# Nanobody edits against the TRIM60 B30.2/SPRY domain

The target is the B30.2/SPRY domain of mouse E3 SUMO-protein ligase TRIM60.

Target sequence: LSLPAQYSGLSRIIKQFQADVTFDRDTAHPQLVISEDRKSVFYKEAWPCVCASPQKFHLWPALLGCKGFDSGRQYWEVKVGDKPRWTLGVCQAHFSGDWSNQSSGFWAIGRYAENSYVTYGPLRTEFLPVVRPSKVGIFLDYELGELSFYNMNDRSLLYTFRNSFTSTLWPYFYIGTDSESLEILTHPTPD

Starting nanobody, numbered sequentially along the chain: QVQLVESGGGLVQAGGSLRLSCAASGRTFNIWAYAWFRRAPGKEREFVAAIIVRNGETYYTDSVKGRFTISRDHAKNTVSLQMNSLRPEDTAVYYCAAADERAPRPKPSFSWGQGTRVTVSA

A model of the two together, with the target as the first chain:
Amino acid sequence: LSLPAQYSGLSRIIKQFQADVTFDRDTAHPQLVISEDRKSVFYKEAWPCVCASPQKFHLWPALLGCKGFDSGRQYWEVKVGDKPRWTLGVCQAHFSGDWSNQSSGFWAIGRYAENSYVTYGPLRTEFLPVVRPSKVGIFLDYELGELSFYNMNDRSLLYTFRNSFTSTLWPYFYIGTDSESLEILTHPTPD
Amino acid sequence: QVQLVESGGGLVQAGGSLRLSCAASGRTFNIWAYAWFRRAPGKEREFVAAIIVRNGETYYTDSVKGRFTISRDHAKNTVSLQMNSLRPEDTAVYYCAAADERAPRPKPSFSWGQGTRVTVSA
């Protein structure tokens, strides 16, 4: 089994498995503004003039990544800065703006309040990181059924979900209603 | 914890009107949105209408656009669904639902009312 080791393993994971994750305008809540390179997103108070689409989030200021994953290993890294609320992870399938309470697979961690961090999986649990994360690394090993979250400020493991994944997993981002941006970080490829 | 109690259901002739009401109590200050869903006999629960608390924006499923109106009275902490030009296919149990900010899932995690029955006769 390939396990992400503490420091040295994580550097290899970044180098080998960095995925080109970008924000998907087609799923983005109407009050989200996405940069031209699709790597930065922020919430604006003003509601846009034209917003209706069945693919968009309508309740939460949230959006998906442009690519879904159904195999392999992928790493992506998100700068959350000092945002008071954020949630990062993956979700299964067909979001389509359906407001049904029918749950789909969702595996994520987030900041709920100043000193409250939560996991969102089959169960909702709470945890408190030793160092406040401002950058979060996310590693998906689809075949192994592992989704791991790292505090990139100290490279510690925040949480790992273990599940037998069975459909396409889409990167998920909830950015809250404050005005600080959320950014996907890209590490340069050495070669 | 939010508690939702629906009222206003009943029997109505096709073409008629009905107004559903949902009284919200408990921890309502974190509610991001209120919604109405319905479940017809033998079918899955389906979305009908929603209202976003912060800005008052409304959303409707296509089959009810122009006929149904969702509204909210913040002072009375109630959410209403005005249903006009009712059709037999609108027959269902209607549920009030509330989404709170504490669970920002791709699909909102709703707190549900008990439901109120609407029957539309031909």
């Amino acid at each position: 089994l390939s396990l992400p080791a503490q420091y040295s393993g994580l550097s290899r994971i970044i180098k080998q498995f960095q995925a080109d994750v970008t924000f998907d305008r087609d799923t983005a809540h109407p009050q989200l503004v996405i940069s031209e390179d699709r790597k930065s997103v922020f919430y604006k108070e003003a509601w846009p003039c034209v917003c209706a689409s069945p693919q968009k989030f309508h309740l939460w200021p949230a959006l998906l990544g442009c690519k879904g994953f159904d195999s392999g290993r992928q790493y992506w890294e998100v700068k959350v800065g000092d945002k008071p609320r954020w949630t990062l992870g993956v979700c299964q399938a067909h979001f389509s703006g359906d407001w049904s309470n029918q749950s789909s697979g969702f595996w994520a961690i987030g900041r709920y309040a100043e000193n409250s961090y939560v996991t969102y999986g089959p169960l909702r649990t709470e945890f408190l990181p030793v160092v406040r994360p401002s950058k979060v690394g996310i590693f998906l090993d689809y075949e192994l059924g592992e989704l791991s979250f790292y505090n990139m400020n100290d490279r510690s493991l925040l949480y790992t979900f273990r599940n037998s994944f069975t459909s396409t997993l889409w990167p998920y981002f909830y950015i809250g209603t404050d005005s600080e941006s959320l950014e996907i970080l890209t590490h340069p490829t050495p070669d | 914890q939010v508690q939702l109690v629906e009222s206003g259901g009943g029997l109505v002739q096709a073409g008629g009107s009905l107004r559903l009401s949902c009284a919200a109590s408990g921890r309502t200050f974190n509610i991001w949105a209120y919604a109405w869903f319905r479940r017809a006999p033998g079918k899955e629960r389906e979305f009908v209408a929603a209202i976003i608390v912060r800005n008052g924006e409304t959303y409707y499923t296509d089959s009810v656009k122009g006929r149904f109106t969702i509204s909210r009275d913040h002072a009375k902490n109630t959410v209403s669904l005005q249903m006009n030009s009712l059709r037999p296919e609108d027959t269902a149990v209607y549920y009030c639902a509330a989404a709170d900010e504490r669970a920002p899932r791709p699909k909102p995690s709703f707190s549900w009312g008990q439901g109120t029955r609407v029957t539309v006769s031909a």

All structures and outcomes here are computed predictions about the binding interface, not measurements.

## R105N

Q: What happens when asparagine replaces arginine 105 in the binder's CDR3?

A: The model rates this candidate less likely to bind, so the starting design remains the parent. R105 hydrogen-bonds through its backbone to target W60 and rests against target F106. Asparagine may be too short for that packing, though the variant has no reliable pose to inspect.

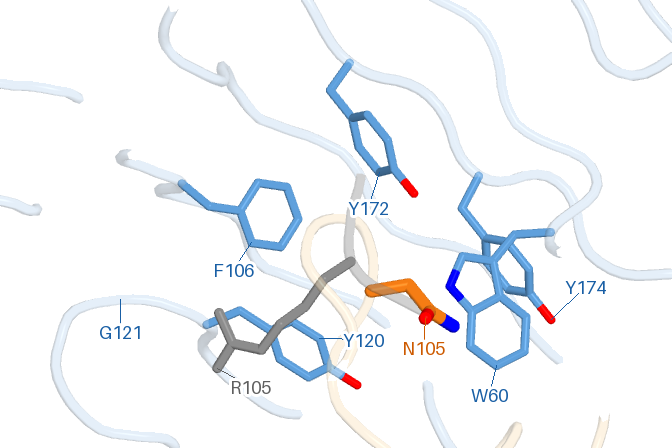
R105N overlaid on the parent's pose, with the old side chain gray, the new one orange and target residues, including W60 and F106, blue. Here and below, any dashes link polar atoms that lie close in one sampled model; the text counts only contacts that most of the models share.

## D100L

Q: How does leucine compare with aspartate at CDR3 position 100?

A: Predicted binding becomes less likely, and the edit is dropped. D100 only grazes target W60, and the variant cannot be placed with confidence, so the contacts leave this loss unexplained.

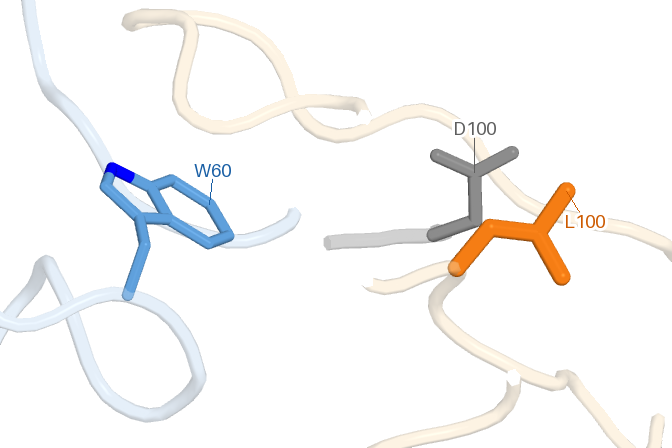
D100L beside target W60.

## W32L

Q: What does exchanging CDR1's tryptophan 32 for leucine do?

A: By the model, the candidate is about as likely to bind, and the parent stays. W32 hydrogen-bonds to the backbone of target L59 and lies against target L59, W60, P61 and T177. Leucine keeps only the packing with L59 and W60, which may be the part that matters. Elsewhere, binder K107 gains a hydrogen bond to target S100, while binder I52 loses touch with target L59.

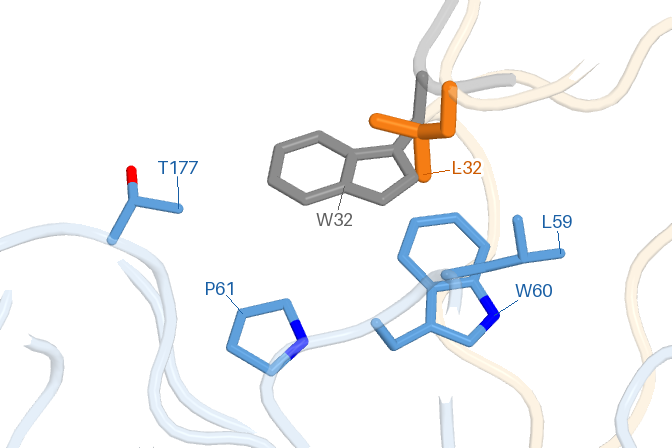
W32L with target L59, W60, P61 and T177.

## F110V

Q: How does valine fare in place of phenylalanine 110 in CDR3?

A: It leaves the nanobody less likely to bind, by the model, and is not kept. F110 sits against target W99, whereas the variant finds no dependable pose. A small, branched side chain probably covers too little of that broad ring.

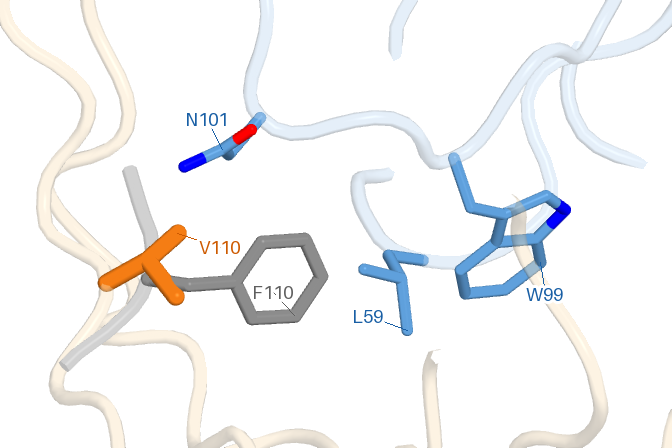
F110V overlaid on the parent's pose, near target L59, W99 and N101.

## P104F

Q: What if CDR3's proline 104 becomes phenylalanine?

A: The model finds binding less likely, so proline stays. P104 nestles among target W60, Y120 and Y174, and its backbone hydrogen-bonds to target Y172. The variant's placement is uncertain, but phenylalanine could crowd this aromatic pocket while removing proline's restraint on the loop.

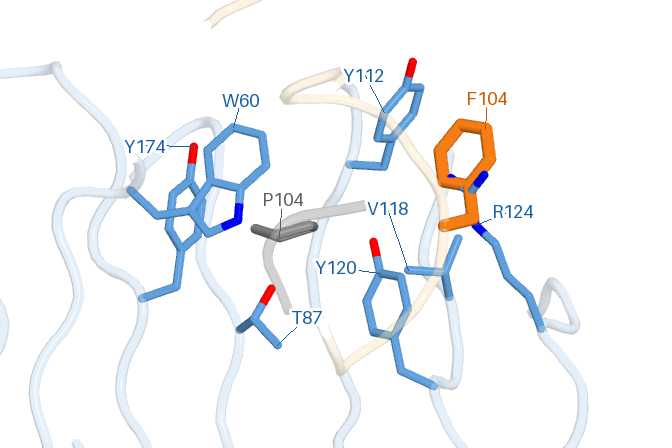
P104F overlaid on the parent's pose, among target W60, Y120 and Y174.

## F110W

Q: What does tryptophan do in place of phenylalanine 110 in CDR3?

A: This candidate is more likely to bind, by the model, and becomes the parent. W110 keeps the contact with target W99 and also reaches target L59. Its larger ring system plausibly buries more of this hydrophobic surface, consistent with valine's poorer showing.

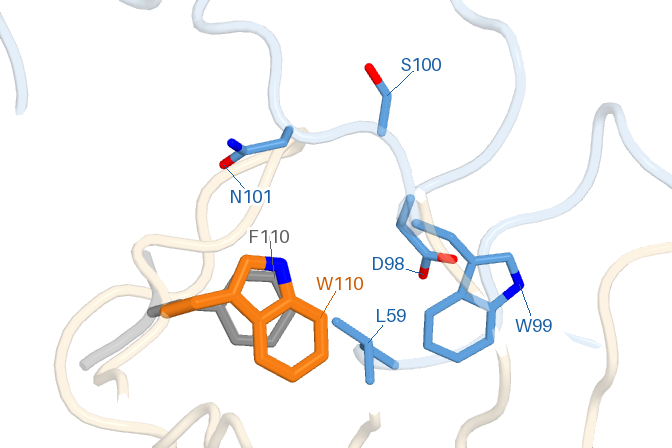
F110W with target L59 and W99.

## R54K

Q: Does it matter whether CDR2 position 54 holds arginine or lysine?

A: With lysine, binding is predicted to be less likely, and the parent is retained. R54 forms a salt bridge with target E45, hydrogen-bonds to target Y43 and leans on target T177. The variant lacks a trustworthy pose. Since lysine keeps the charge, arginine's reach and forked hydrogen-bonding group seem to count.

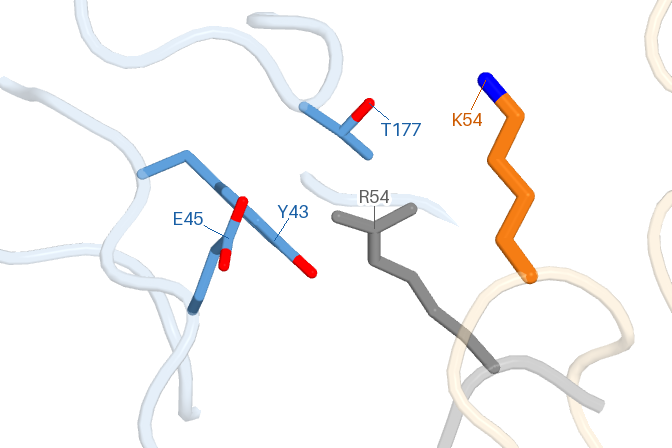
R54K with target Y43, E45 and T177.

## P108N

Q: What follows from turning CDR3's proline 108 into asparagine?

A: The candidate is far less likely to bind in the model's estimate and is set aside. P108 presses against target L59, and no convincing complex emerges with asparagine. A polar, more flexible residue may both suit that leucine poorly and loosen the loop.

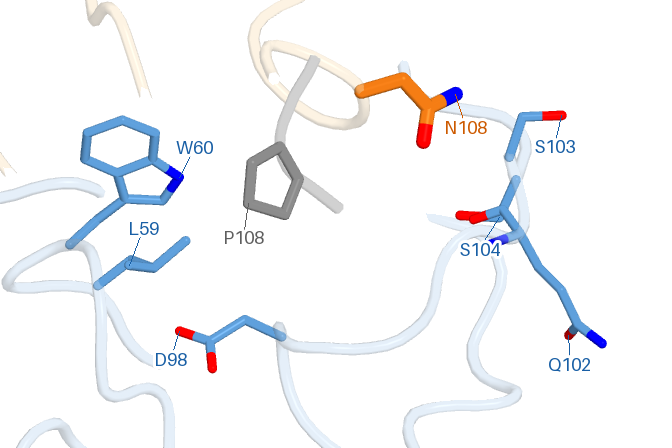
P108N overlaid on the parent's pose, near target L59, W60 and D98.

## W110I

Q: How does isoleucine compare with tryptophan at CDR3 position 110?

A: Modelled binding is far less likely, so tryptophan stays. W110 spans target L59 and W99, while the variant has no reliable placement. Isoleucine and valine are both hydrophobic, which suggests that this site also needs a broad aromatic face.

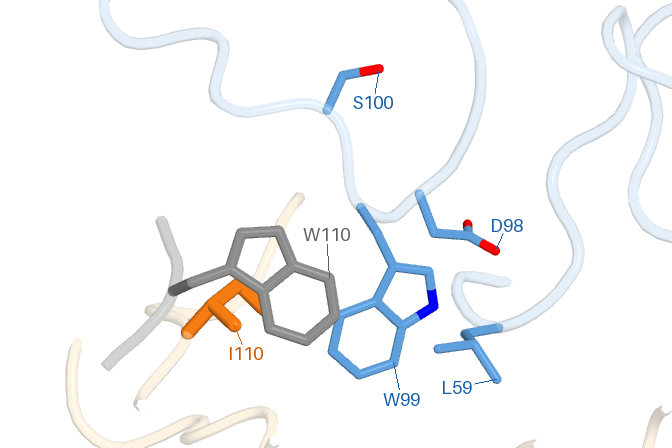
W110I with target L59 and W99.

## P104K

Q: What happens with lysine instead of proline 104 in CDR3?

A: The model judges the candidate far less likely to bind, and the parent stands. No dependable pose results, but lysine would bring a long, charged chain where proline fits among target W60, Y120 and Y174. Together with P104F, this points to a pocket suited to a compact, rigid residue.

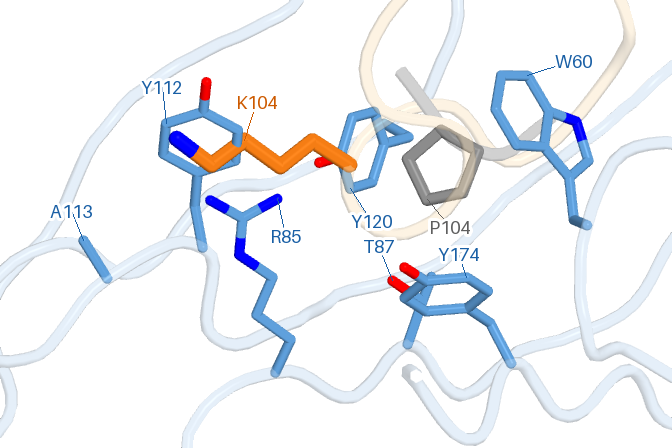
P104K overlaid on the parent's pose, among target W60, R85, Y120 and Y174.

## Y59M

Q: What comes of swapping CDR2's tyrosine 59 for methionine?

A: Binding becomes more likely, by the model, and Y59M joins F110W in the parent. Both side chains touch target H58 and W99, though flexible methionine may fit them more easily. Binder A33 now meets target L59, and binder R105 hydrogen-bonds to the backbone of target G121, so the gain could also reflect a wider settling of the interface.

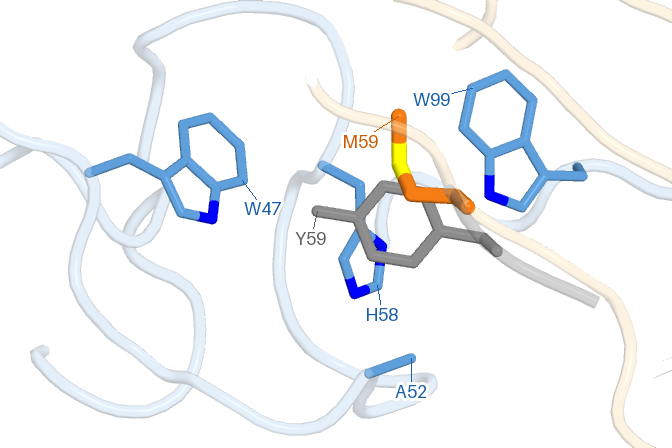
Y59M with target W47, H58 and W99.

## K107L

Q: How does leucine fare in place of lysine 107 in CDR3?

A: It makes predicted binding far less likely and is discarded. K107 lies along target F95 and Q102, and the variant cannot be positioned reliably. Lysine's slender stem and charged tip may suit this partly polar surface better than branched, nonpolar leucine.

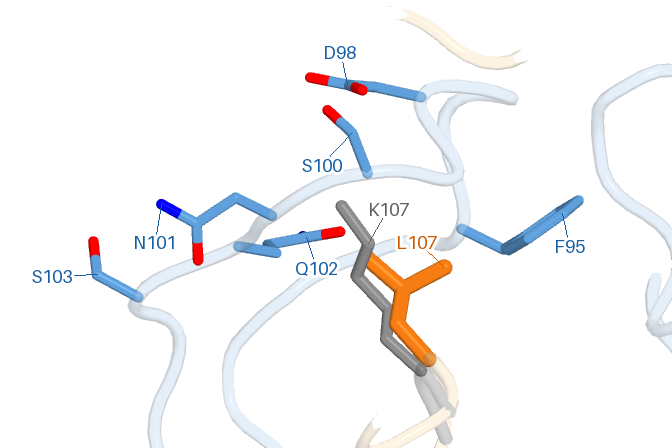
K107L with target F95, S100 and Q102.

## P108G

Q: What if glycine takes the place of CDR3's proline 108?

A: By the model, this candidate is far less likely to bind, so proline remains. In the present parent, P108 contacts target L59 and W60; the variant yields no convincing pose. Glycine, like asparagine, gives up the ring, which probably supplies both nonpolar packing and loop stiffness.

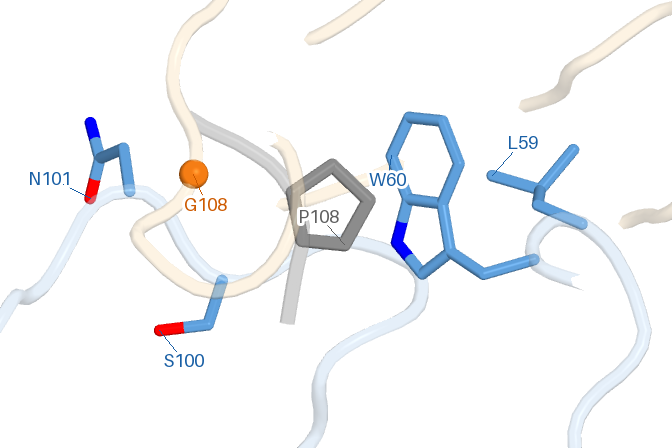
P108G with target L59 and W60.

## W32V

Q: What does valine do in place of tryptophan 32 in CDR1?

A: The nanobody comes out less likely to bind in the prediction, and the edit is dropped. Valine still touches target L59 and W60 but loses target P61, T177 and the hydrogen bond to L59's backbone. Binder A33 also parts from target L59, and binder R105 from target Y120 and G121. Leucine tolerated the same local losses in an earlier parent, so valine's shorter shape may be unsettling contacts elsewhere.

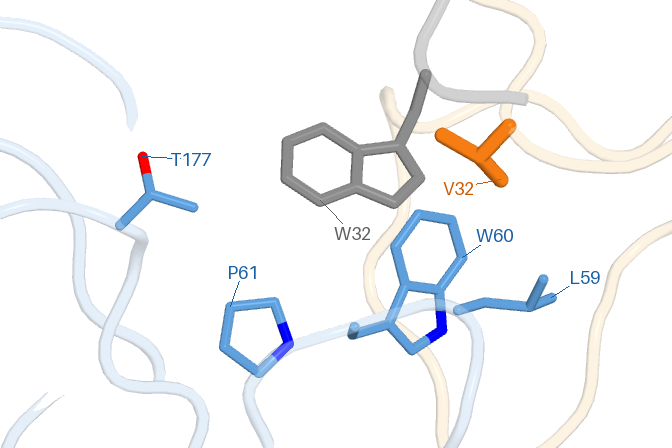
W32V with target L59, W60, P61 and T177.

## W32Y

Q: And how does tyrosine compare with tryptophan 32?

A: The model finds it about equally likely to bind, leaving the parent unchanged. Tyrosine preserves the hydrogen bond to target L59's backbone and the packing with target L59 and W60. As with leucine, contact with target P61 and T177 appears dispensable.

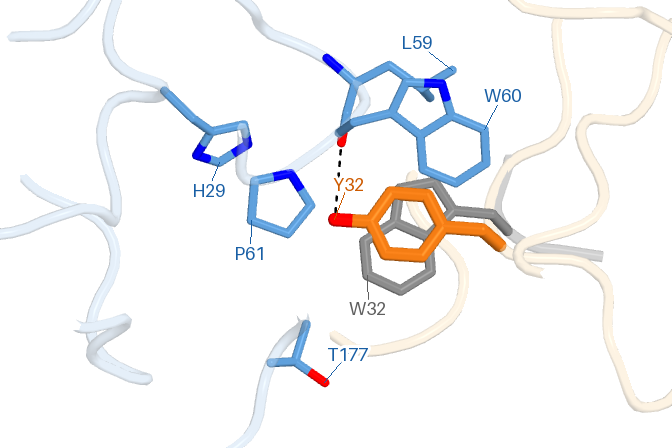
W32Y with target L59, W60, P61 and T177.

## A103N

Q: What happens when CDR3's alanine 103 becomes asparagine?

A: The candidate is far more likely to bind, by the model, and the edit is kept. Either residue merely brushes target W60 and Y120, so local contacts do not explain the gain. Elsewhere, the backbone of binder framework residue R45 gains a hydrogen bond to target N101, and binder R54 switches its hydrogen bond from target Y43 to T177. An indirect effect through loop shape is possible.

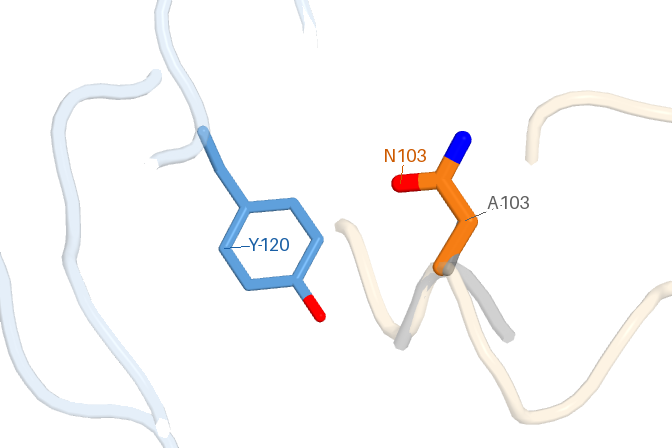
A103N beside target Y120.

## F110W, Y59M and A103N together

The best design carries these three edits and is predicted to be far more likely to bind than the starting nanobody, with a confidently modelled interface.

Final sequence: QVQLVESGGGLVQAGGSLRLSCAASGRTFNIWAYAWFRRAPGKEREFVAAIIVRNGETMYTDSVKGRFTISRDHAKNTVSLQMNSLRPEDTAVYYCAAADERNPRPKPSWSWGQGTRVTVSA

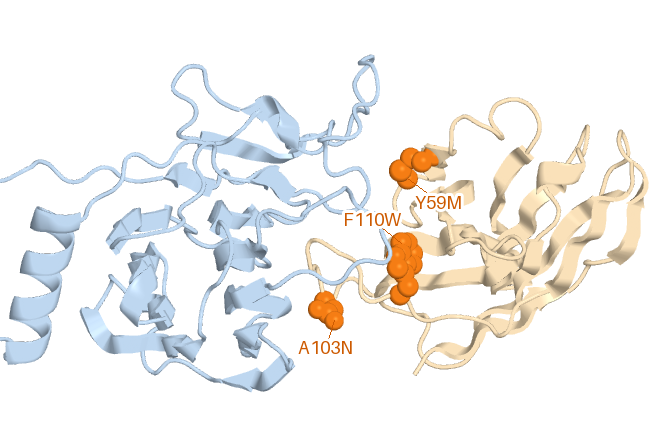
The whole final complex, with the target pale blue, the binder pale orange and side chains that differ from the start as orange spheres.

## What this target wants from a binder

The predictions favor a CDR3 that fits closely against the target's aromatic and hydrophobic surface. Binder P104 occupies the pocket of target W60, Y120 and Y174, P108 meets target L59, and a large aromatic at binder position 110 bridges target L59 and W99. Binder P106 also sits among target aromatics, although no edit tests it.

Long, basic side chains are favored at binder R54, R105 and K107, with R54 pairing with target E45. The model also prefers methionine to tyrosine at binder position 59 and asparagine to alanine at 103, while accepting tryptophan, tyrosine or leucine at 32.

In the binder, the predictions argue against replacing prolines 104 or 108, using valine or isoleucine at 110, and introducing valine at 32, lysine at 54, asparagine at 105, or leucine at 100 or 107.